# Fitting an antibody to the aromatic face of a DUF2158 protein

The site on this DUF2158 domain-containing protein from Pseudomonadaceae poses a mixed chemical problem. Its loops carry bulky aromatic rings alongside acidic and basic side chains, so an antibody Fv must cover greasy surface without leaving polar groups stranded. Every structure and binding outcome here is computed, and none is measured.

Target sequence: MHRFVEEKMAKVAPVPCDFILGDTVTVTNGYAVEIQGKKILGFVREIDPEFRPEAFIYLDWDCYWFPVSADKLKLEGRDLTI

Starting Fv: VH: QVQLQESGPGLVKPSETLSLTCTVSGGSVSDDDSLLGWIRQPPGKGLEWIGSIFDGEPTAYNPSLKSRVTISVDTSKNQFSLKMNSMTAADTAVYYCARRDGEIDGVPIPPYVPFFDYWGQGTLVTVSS VL: QSALTQPPSVSGAPGQRVAISCTGSSANIDGYSYVHWYQQLPRTAPKLLIYGNKRRPSGVPDRFSGSQSGTSASLVITGLQPEDEADYFCQSEDYGFFSLVFGTGTKVTVL

This is the structural model for those sequences.
């Protein structure tokens, strides 16, 4: 996971996006189950137009290399205390 | 050219642990953007995904098997392995190891498009009481 | 547990067109996933036939084509040949359970 985060993820989304790095989100999966407390680890670096560009947000779940689209996410919290 | 070869016992007693090893040649088990997997097929039936390793890290398991499956990597031997506890007759199947490279026909494949373009020939594991 | 639904069998005469459906849900085909197809000849390992919905690896004849729409995908074989008699499996991702899923399999019979 650490190597993939450092080498393959971007810190800024490749398209306009309401979410930012480190946001805590609720993700709704394909069975309409809400999974709370997930962190955004990063974003896809390059949109490949041949490989579904809508899924570009990486989460801290077991299969961290499976990005999701923004429409599956709801913001739980954002740390603004930088 | 990448090649995969399964090895391990063909016969396992009920309640015992299956241990299989896949030896990779022509590529590394830790190559960038590589996906490794274990898939099984009961005789005359369909394919069932067991689990996967991404970039040399075991990361995902079939939810119905997760409680009794461990997948591991040995980079020094260029191998990855499957252990499955508490074997029963229902676990009798051909077991395949498989791999996706980071590219196909010179075209890079994003890590989030998981499929398998290289397969071992498979090894039959029979669970016999 | 979740599998993609395929017809158990389809058949056609040499030279004809057959289509194999692969039906899932929004968790595994619709919107955010890709469908891949494998051919399995008798007593052999599966062979990648189509990846990323519609792409053919080099060495796969152009009579094989794939498509995806909604929660379904399709593999089409045109100009059916005797050597196409095999089992065919679709495969996708499941974002709900961080898993890969295979279809139930389709036997193609060449008459």
């Amino acid at each position: 996971m650490h190597r993939f985060v450092e080498e393959k993820m971007a810190k800024v989304a490749p398209v306009p996006c309401d979410f930012i790095l480190g946001d805590t989100v609720t993700v709704t999966n394909g069975y309409a189950v809400e999974i709370q407390g997930k962190k955004i680890l990063g974003f896809v670096r390059e949109i490949d137009p041949e490989f579904r560009p809508e899924a570009f947000i990486y989460l801290d779940w077991d299969c961290y290399w499976f990005p999701v689209s923004a429409d599956k996410l709801k913001l739980e919290g954002r740390d603004l205390t930088i | 050219q990448v090649q995969l070869q399964e090895s391990g016992p063909g016969l396992v007693k009920p309640s015992e642990t299956l241990s299989l090893t896949c030896t990779v040649s022509g590529g590394s088990v830790s190559d960038d953007d590589s996906l490794l997997g274990w898939i099984r097929q009961p005789p005359g039936k369909g394919l069932e995904w067991i689990g996967s390793i991404f970039d040399g890290e075991p990361t995902a398991y079939n939810p119905s098997l997760k409680s009794r499956v461990t997948i591991s990597v040995d980079t020094s031997k260029n191998q990855f392995s499957l252990k499955m506890n508490s074997m029963t007759a229902a676990d009798t199947a051909v077991y395949y190891c498989a791999r996706r490279d980071g590219e196909i026909d010179g075209v890079p494949i994003p890590p989030y498009v998981p499929f398998f373009d290289y397969w071992g020939q498979g090894t039959l594991v029979t669970v016999s009481s | 547990q979740s599998a993609l639904t395929q017809p158990p069998s389809v058949s056609g005469a040499p030279g004809q067109r057959v289509a194999i459906s692969c039906t899932g849900s929004s968790a595994n085909i619709d919107g955010y996933s890709y469908v891949h197809w494998y051919q399995q000849l008798p007593r052999t390992a599966p062979k990648l036939l189509i990846y990323g919905n519609k792409r053919r690896p080099s060495g796969v004849p152009d009579r094989f084509s794939g498509s995806q729409s909604g929660t379904s995908a399709s593999l089409v074989i045109t100009g059916l040949q005797p050597e196409d008699e095999a089992d065919y499996f679709c495969q996708s991702e499941d974002y709900g359970f961080f898993s890969l899923v295979f279809g139930t399999g389709t036997k193609v019979t060449v008459l």

Numbering is sequential along each chain. Binder residues are labelled heavy-chain or light-chain, and unlabelled residues belong to the target. Each trial is compared with its parent, the best design so far.

## CDR-H2, CDR-H3 and the flanking light-chain loops

Trial 1, heavy-chain F54Y + D55E + T59R with light-chain F97I, is predicted to be neutral. The new CDR-H2 tyrosine keeps W65 but loses F4, the glutamate drops a backbone hydrogen bond to R3, and the arginine and isoleucine only graze W65 and Y31. These thinner contacts do not explain the unchanged outcome.

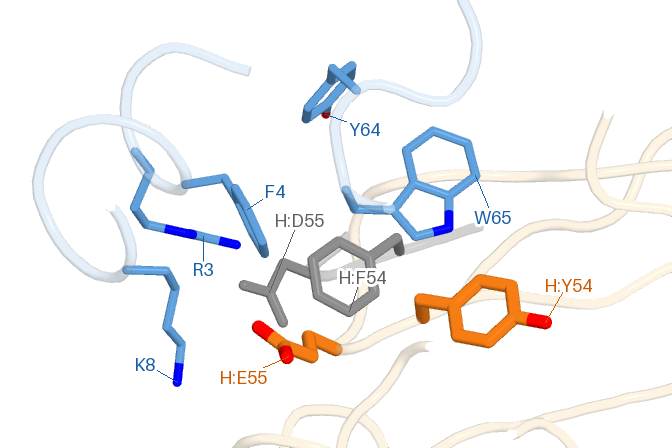
Heavy-chain D55E + F54Y near target R3, F4 and W65, with old side chains gray, new ones orange and target residues blue. Only one of the repeated predictions is pictured each time, with dashes for its possible hydrogen bonds; the text follows the consensus of the predictions, so the two can differ.

Trial 2, heavy-chain I109F + P110A with light-chain R55V + L100Y, comes out behind in the prediction. The phenylalanine still meets F51 and the tyrosine reaches F66. However, alanine gives up the proline's contact with F51, and valine cannot replace the arginine's salt bridge to E50. Either loss could contribute.

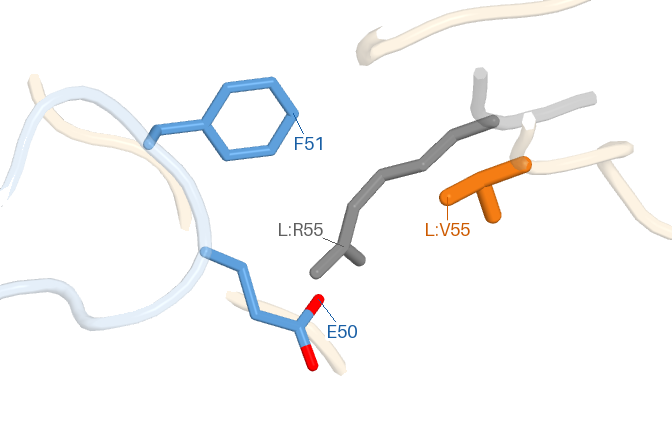
Light-chain R55V beside target E50 and F51.

In trial 3, heavy-chain T59Y + A60F + Y112K with light-chain Y32E is predicted to be tolerated, with no net gain. The CDR-H3 lysine leaves V44 but lies along R52, F66 and P67, hydrogen bonding to nearby backbone. The glutamate trades the tyrosine's bonds to S69 and D71 for a salt bridge with R52, at the price of approaching acidic E54. Gains and losses may cancel.

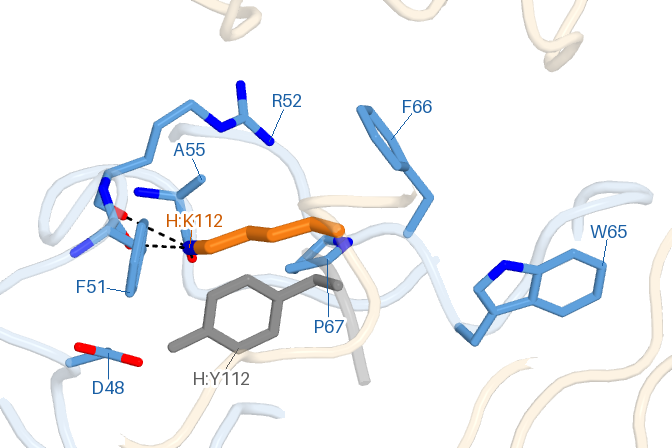
Heavy-chain Y112K among target F51, R52, F66 and P67.

Trial 4, heavy-chain Y112M with light-chain Y34F + R55F + F98D, is predicted to be severely damaging. No reliable binding arrangement emerges, so the new contacts are unknown. The replacements remove rings that lay against V44 and P67 and against W61 and C63, a hydroxyl near the R52 backbone, and the charge paired with E50. No single loss can be blamed.

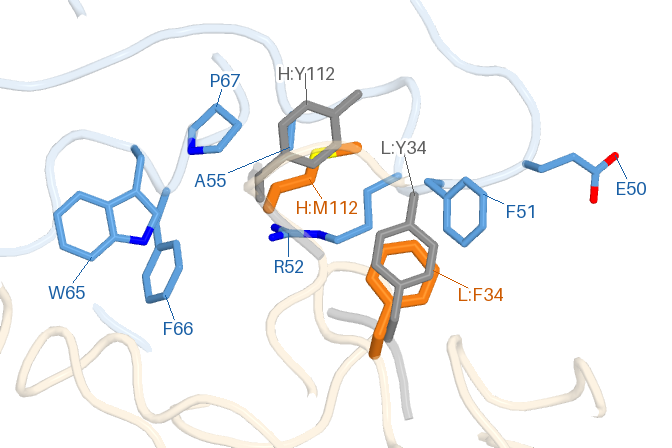
Heavy-chain Y112M and light-chain Y34F with target F51, R52 and P67.

For trial 5, heavy-chain Y112H with light-chain G31D + Y32G + Y95D, the prediction is neutral. Histidine rests on R52, F66 and P67, and the glycine backbone bonds to R52. The CDR-L3 aspartate exchanges the tyrosine's contact with F66 for a bond to the G30 backbone. Neither lost light-chain tyrosine appears indispensable. The starting design remains the parent.

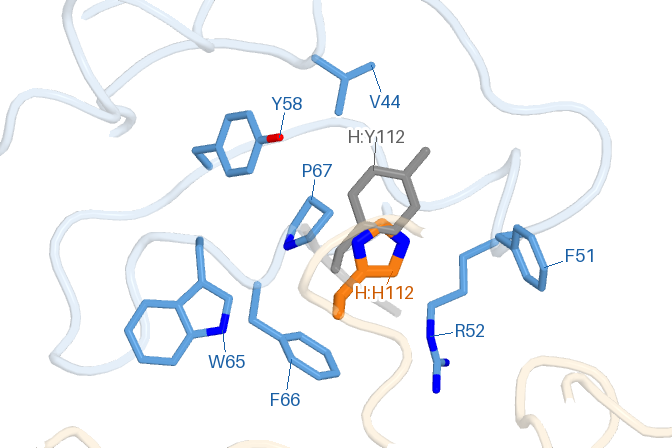
Heavy-chain Y112H near target R52, F66 and P67.

## CDR-H3 against the W65 loop

Trial 6, heavy-chain Y112W + P114F, is predicted to be beneficial. Tryptophan retains V44 and P67 and adds P53, while phenylalanine spans W65 and F66, where proline met only F66. The antibody shifts and gives up some contact with F4 and F51, but the larger rings plausibly cover this nonpolar patch more fully. Both replacements enter the parent.

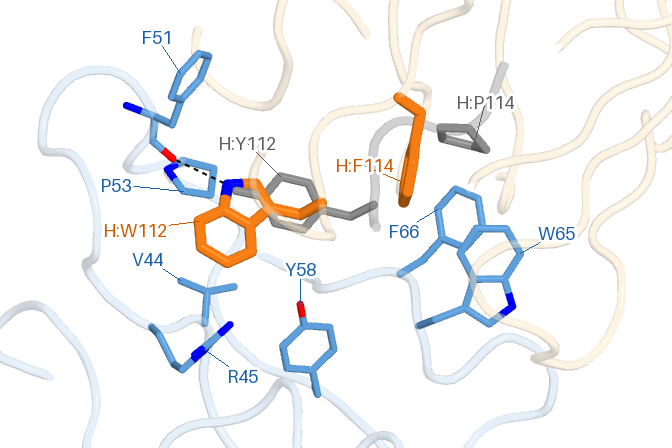
Heavy-chain Y112W + P114F with target V44, P53, W65 and F66.

Trial 7, heavy-chain F114P with light-chain G31E, is expected to reduce affinity. The restored proline holds neither W65 nor F66, and the pose moves. Light-chain position 31 makes no lasting contact before or after, so the missing ring is the likelier cause.

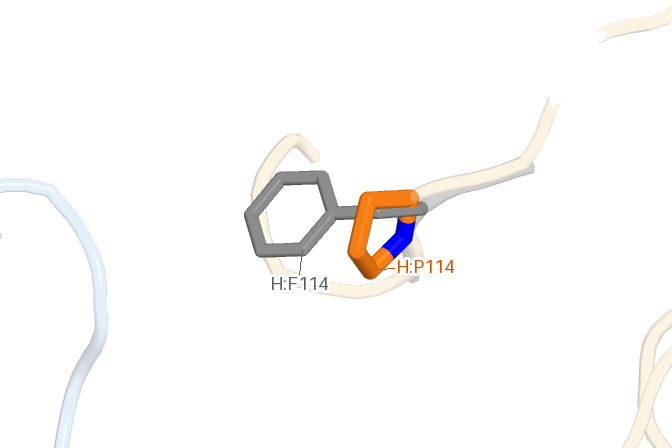
Heavy-chain F114P, with the old binder laid onto the new pose and no target residue close enough to draw.

Trial 8, heavy-chain G102D + W112H + F114P with light-chain Y32G, falls far behind in the prediction. Histidine touches F66 and P67 but not V44 or P53, proline again loses its partners, and the aspartate finds none. Shrinking both large CDR-H3 side chains probably leaves the patch poorly covered.

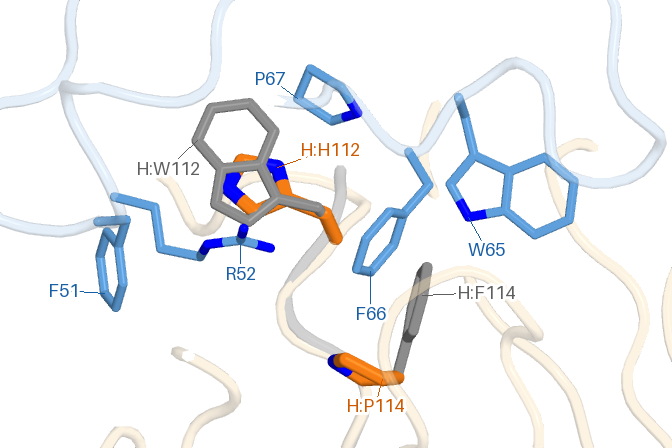
Heavy-chain W112H + F114P near target W65, F66 and P67, with the old binder laid onto the new pose.

## The light chain around G30 and R52

In trial 9, heavy-chain L35I + D55A with light-chain Y32D + G96T is predicted to be deleterious. Isoleucine loses the leucine's contact with W65, and alanine forfeits a bond to R3 and a salt bridge to K8. The new aspartate pairs with R52 but sits near the like-charged E54, while threonine settles against N29 and Y31. The heavy-chain losses may outweigh these gains.

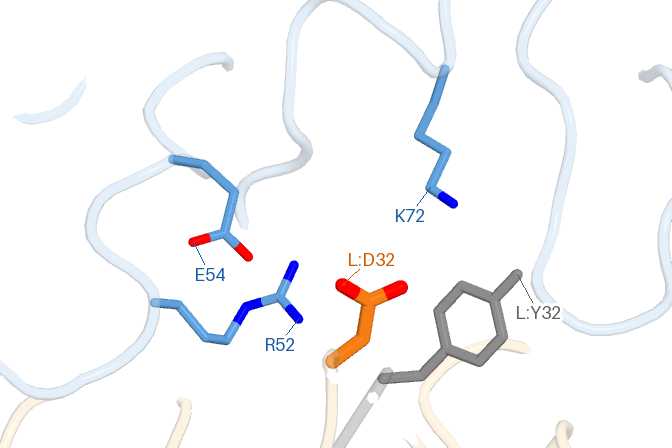
Light-chain Y32D near target R52, E54 and K72, with the old binder laid onto the new pose.

Trial 10, heavy-chain V113I with light-chain G31Y + Y32G + E93F, is expected to enhance affinity. Isoleucine stays on F51. Where glycine made no steady contact, tyrosine now lies against N29, G30 and K72 and bonds to the T28 backbone, perhaps given room by the new glycine next door. Phenylalanine replaces an unengaged acid and reaches F66. The added ring contacts suggest a reason, though none is isolated. All four replacements carry forward.

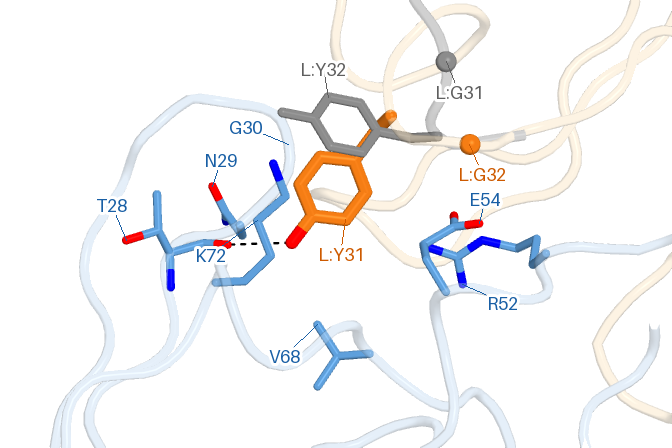
Light-chain G31Y + Y32G near target T28, N29, G30 and R52, with the old binder laid onto the new pose.

Trial 11, heavy-chain G102N + I104S with light-chain Y51L + Y95G, comes out ahead in the prediction. None of the new residues holds the target, and the departing tyrosines take with them contacts to F51, R52 and F66. Elsewhere, heavy-chain S30 and D32 engage R3. The effect may be indirect, since the local contacts do not account for it. This design becomes the parent.

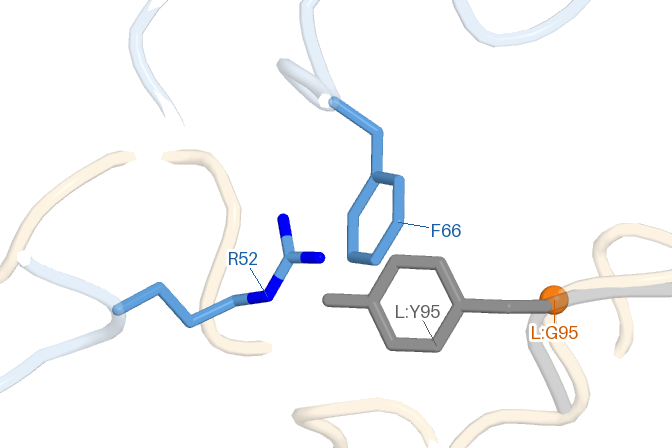
Light-chain Y95G beside target R52 and F66.

## The N-terminal helix and the aromatic loops

Trial 12, heavy-chain F54I + F114Y, is predicted to be strongly deleterious. Isoleucine abandons F4, Y64 and W65, all of which the CDR-H2 ring touched. Tyrosine keeps W65 and F66 and adds a hydrogen bond to W65. The lost CDR-H2 ring is the more obvious suspect, although the added hydroxyl may also fit poorly.

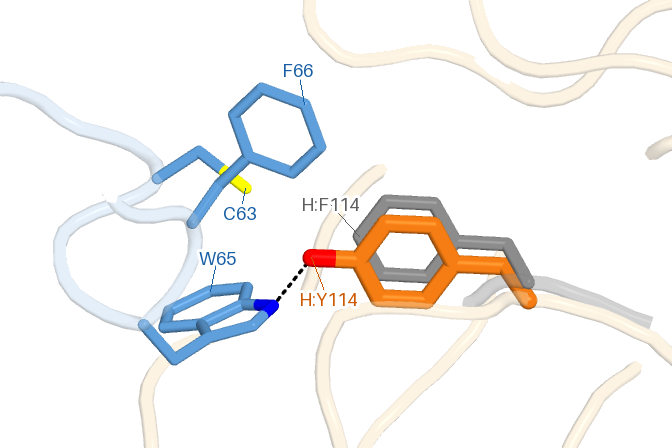
Heavy-chain F114Y against target C63, W65 and F66.

With heavy-chain D31K + D55K and light-chain Y34R + D94E, trial 13 is expected to reduce affinity sharply. The CDR-H2 lysine turns a salt bridge with R3 into a meeting of like charges. Arginine gains a salt bridge to E54 but loses the tyrosine's bonds to the E50 and R52 backbone, while glutamate keeps a bond to Y31. Repulsion and lost hydrogen bonds probably both count.

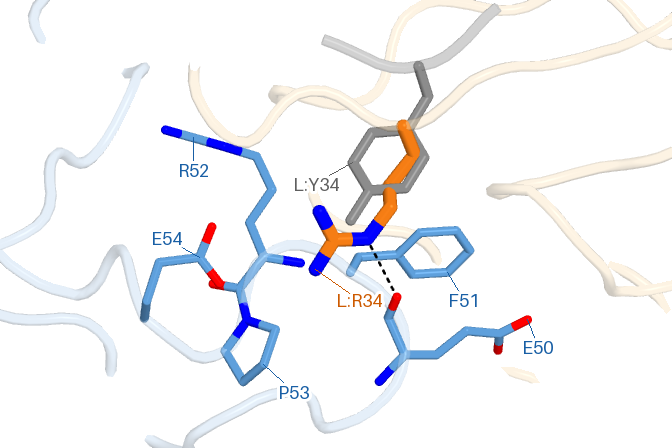
Light-chain Y34R near target E50, F51, R52 and E54.

Trial 14, heavy-chain D55E + I109L with light-chain G32E + Y34I, scores below the parent in the prediction. The CDR-H2 glutamate preserves the salt bridge to R3, but leucine only brushes F51. Both light-chain replacements make packing contacts yet lose hydrogen bonds around R52, suggesting that packing alone is not enough there.

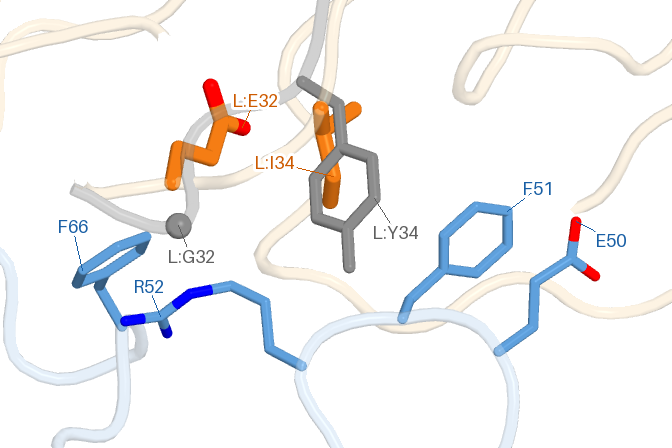
Light-chain Y34I + G32E with target E50, F51, R52 and F66.

Trial 15, heavy-chain D33E + D55E + I109G with light-chain A27S, is predicted to be highly damaging. The glutamates retain salt bridges to K8 and R3, and serine adds a bond to Y31. Glycine removes the isoleucine's contact with F51 and may loosen CDR-H3, which also loses contacts with D48 and W65. The longer acids cannot be ruled out as contributors.

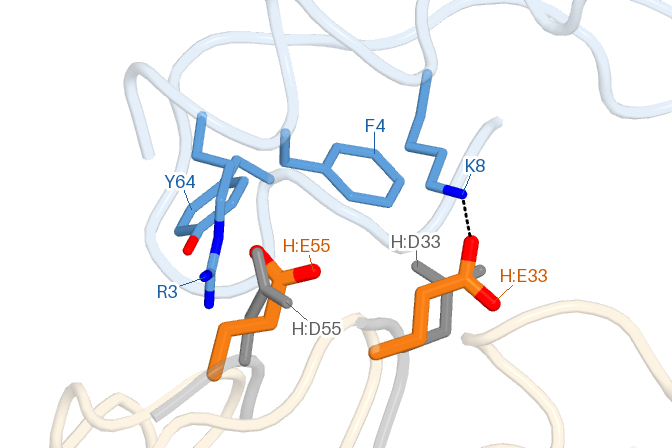
Heavy-chain D55E + D33E near target R3, F4 and K8.

## What the target asks of a binder

The best design is that of trial 11, which scores far above the start and has a confidently predicted interface. It carries heavy-chain G102N + I104S + Y112W + V113I + P114F and light-chain G31Y + Y32G + Y51L + E93F + Y95G.

Final Fv: VH: QVQLQESGPGLVKPSETLSLTCTVSGGSVSDDDSLLGWIRQPPGKGLEWIGSIFDGEPTAYNPSLKSRVTISVDTSKNQFSLKMNSMTAADTAVYYCARRDNESDGVPIPPWIFFFDYWGQGTLVTVSS VL: QSALTQPPSVSGAPGQRVAISCTGSSANIDYGSYVHWYQQLPRTAPKLLILGNKRRPSGVPDRFSGSQSGTSASLVITGLQPEDEADYFCQSFDGGFFSLVFGTGTKVTVL

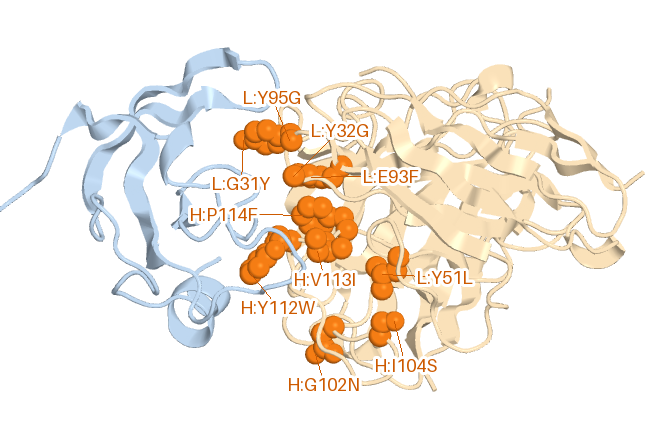
The final complex, with the target pale blue, the binder pale orange and side chains that differ from the start as orange spheres.

The predictions favor large rings over the target's nonpolar loops: heavy-chain W112 on V44, F66 and P67, heavy-chain F114 on W65 and F66, and heavy-chain F54 across F4, Y64 and W65. Heavy-chain I109, P110 and I113 give F51 aliphatic cover, while light-chain Y31 and F93 add rings around F66 and light-chain F98 covers W61.

At the polar edges, they favor aspartates at heavy-chain positions 32, 33 and 55, facing R3 and K8. Around R52, they favor light-chain G32 and Y34, the tyrosine both packing and bonding to backbone.

Because the replacements come in groups, these preferences are inferences. The predictions argue against shrinking the central rings, uncovering F51, losing the hydrogen bonds around R52, or placing positive charge opposite R3.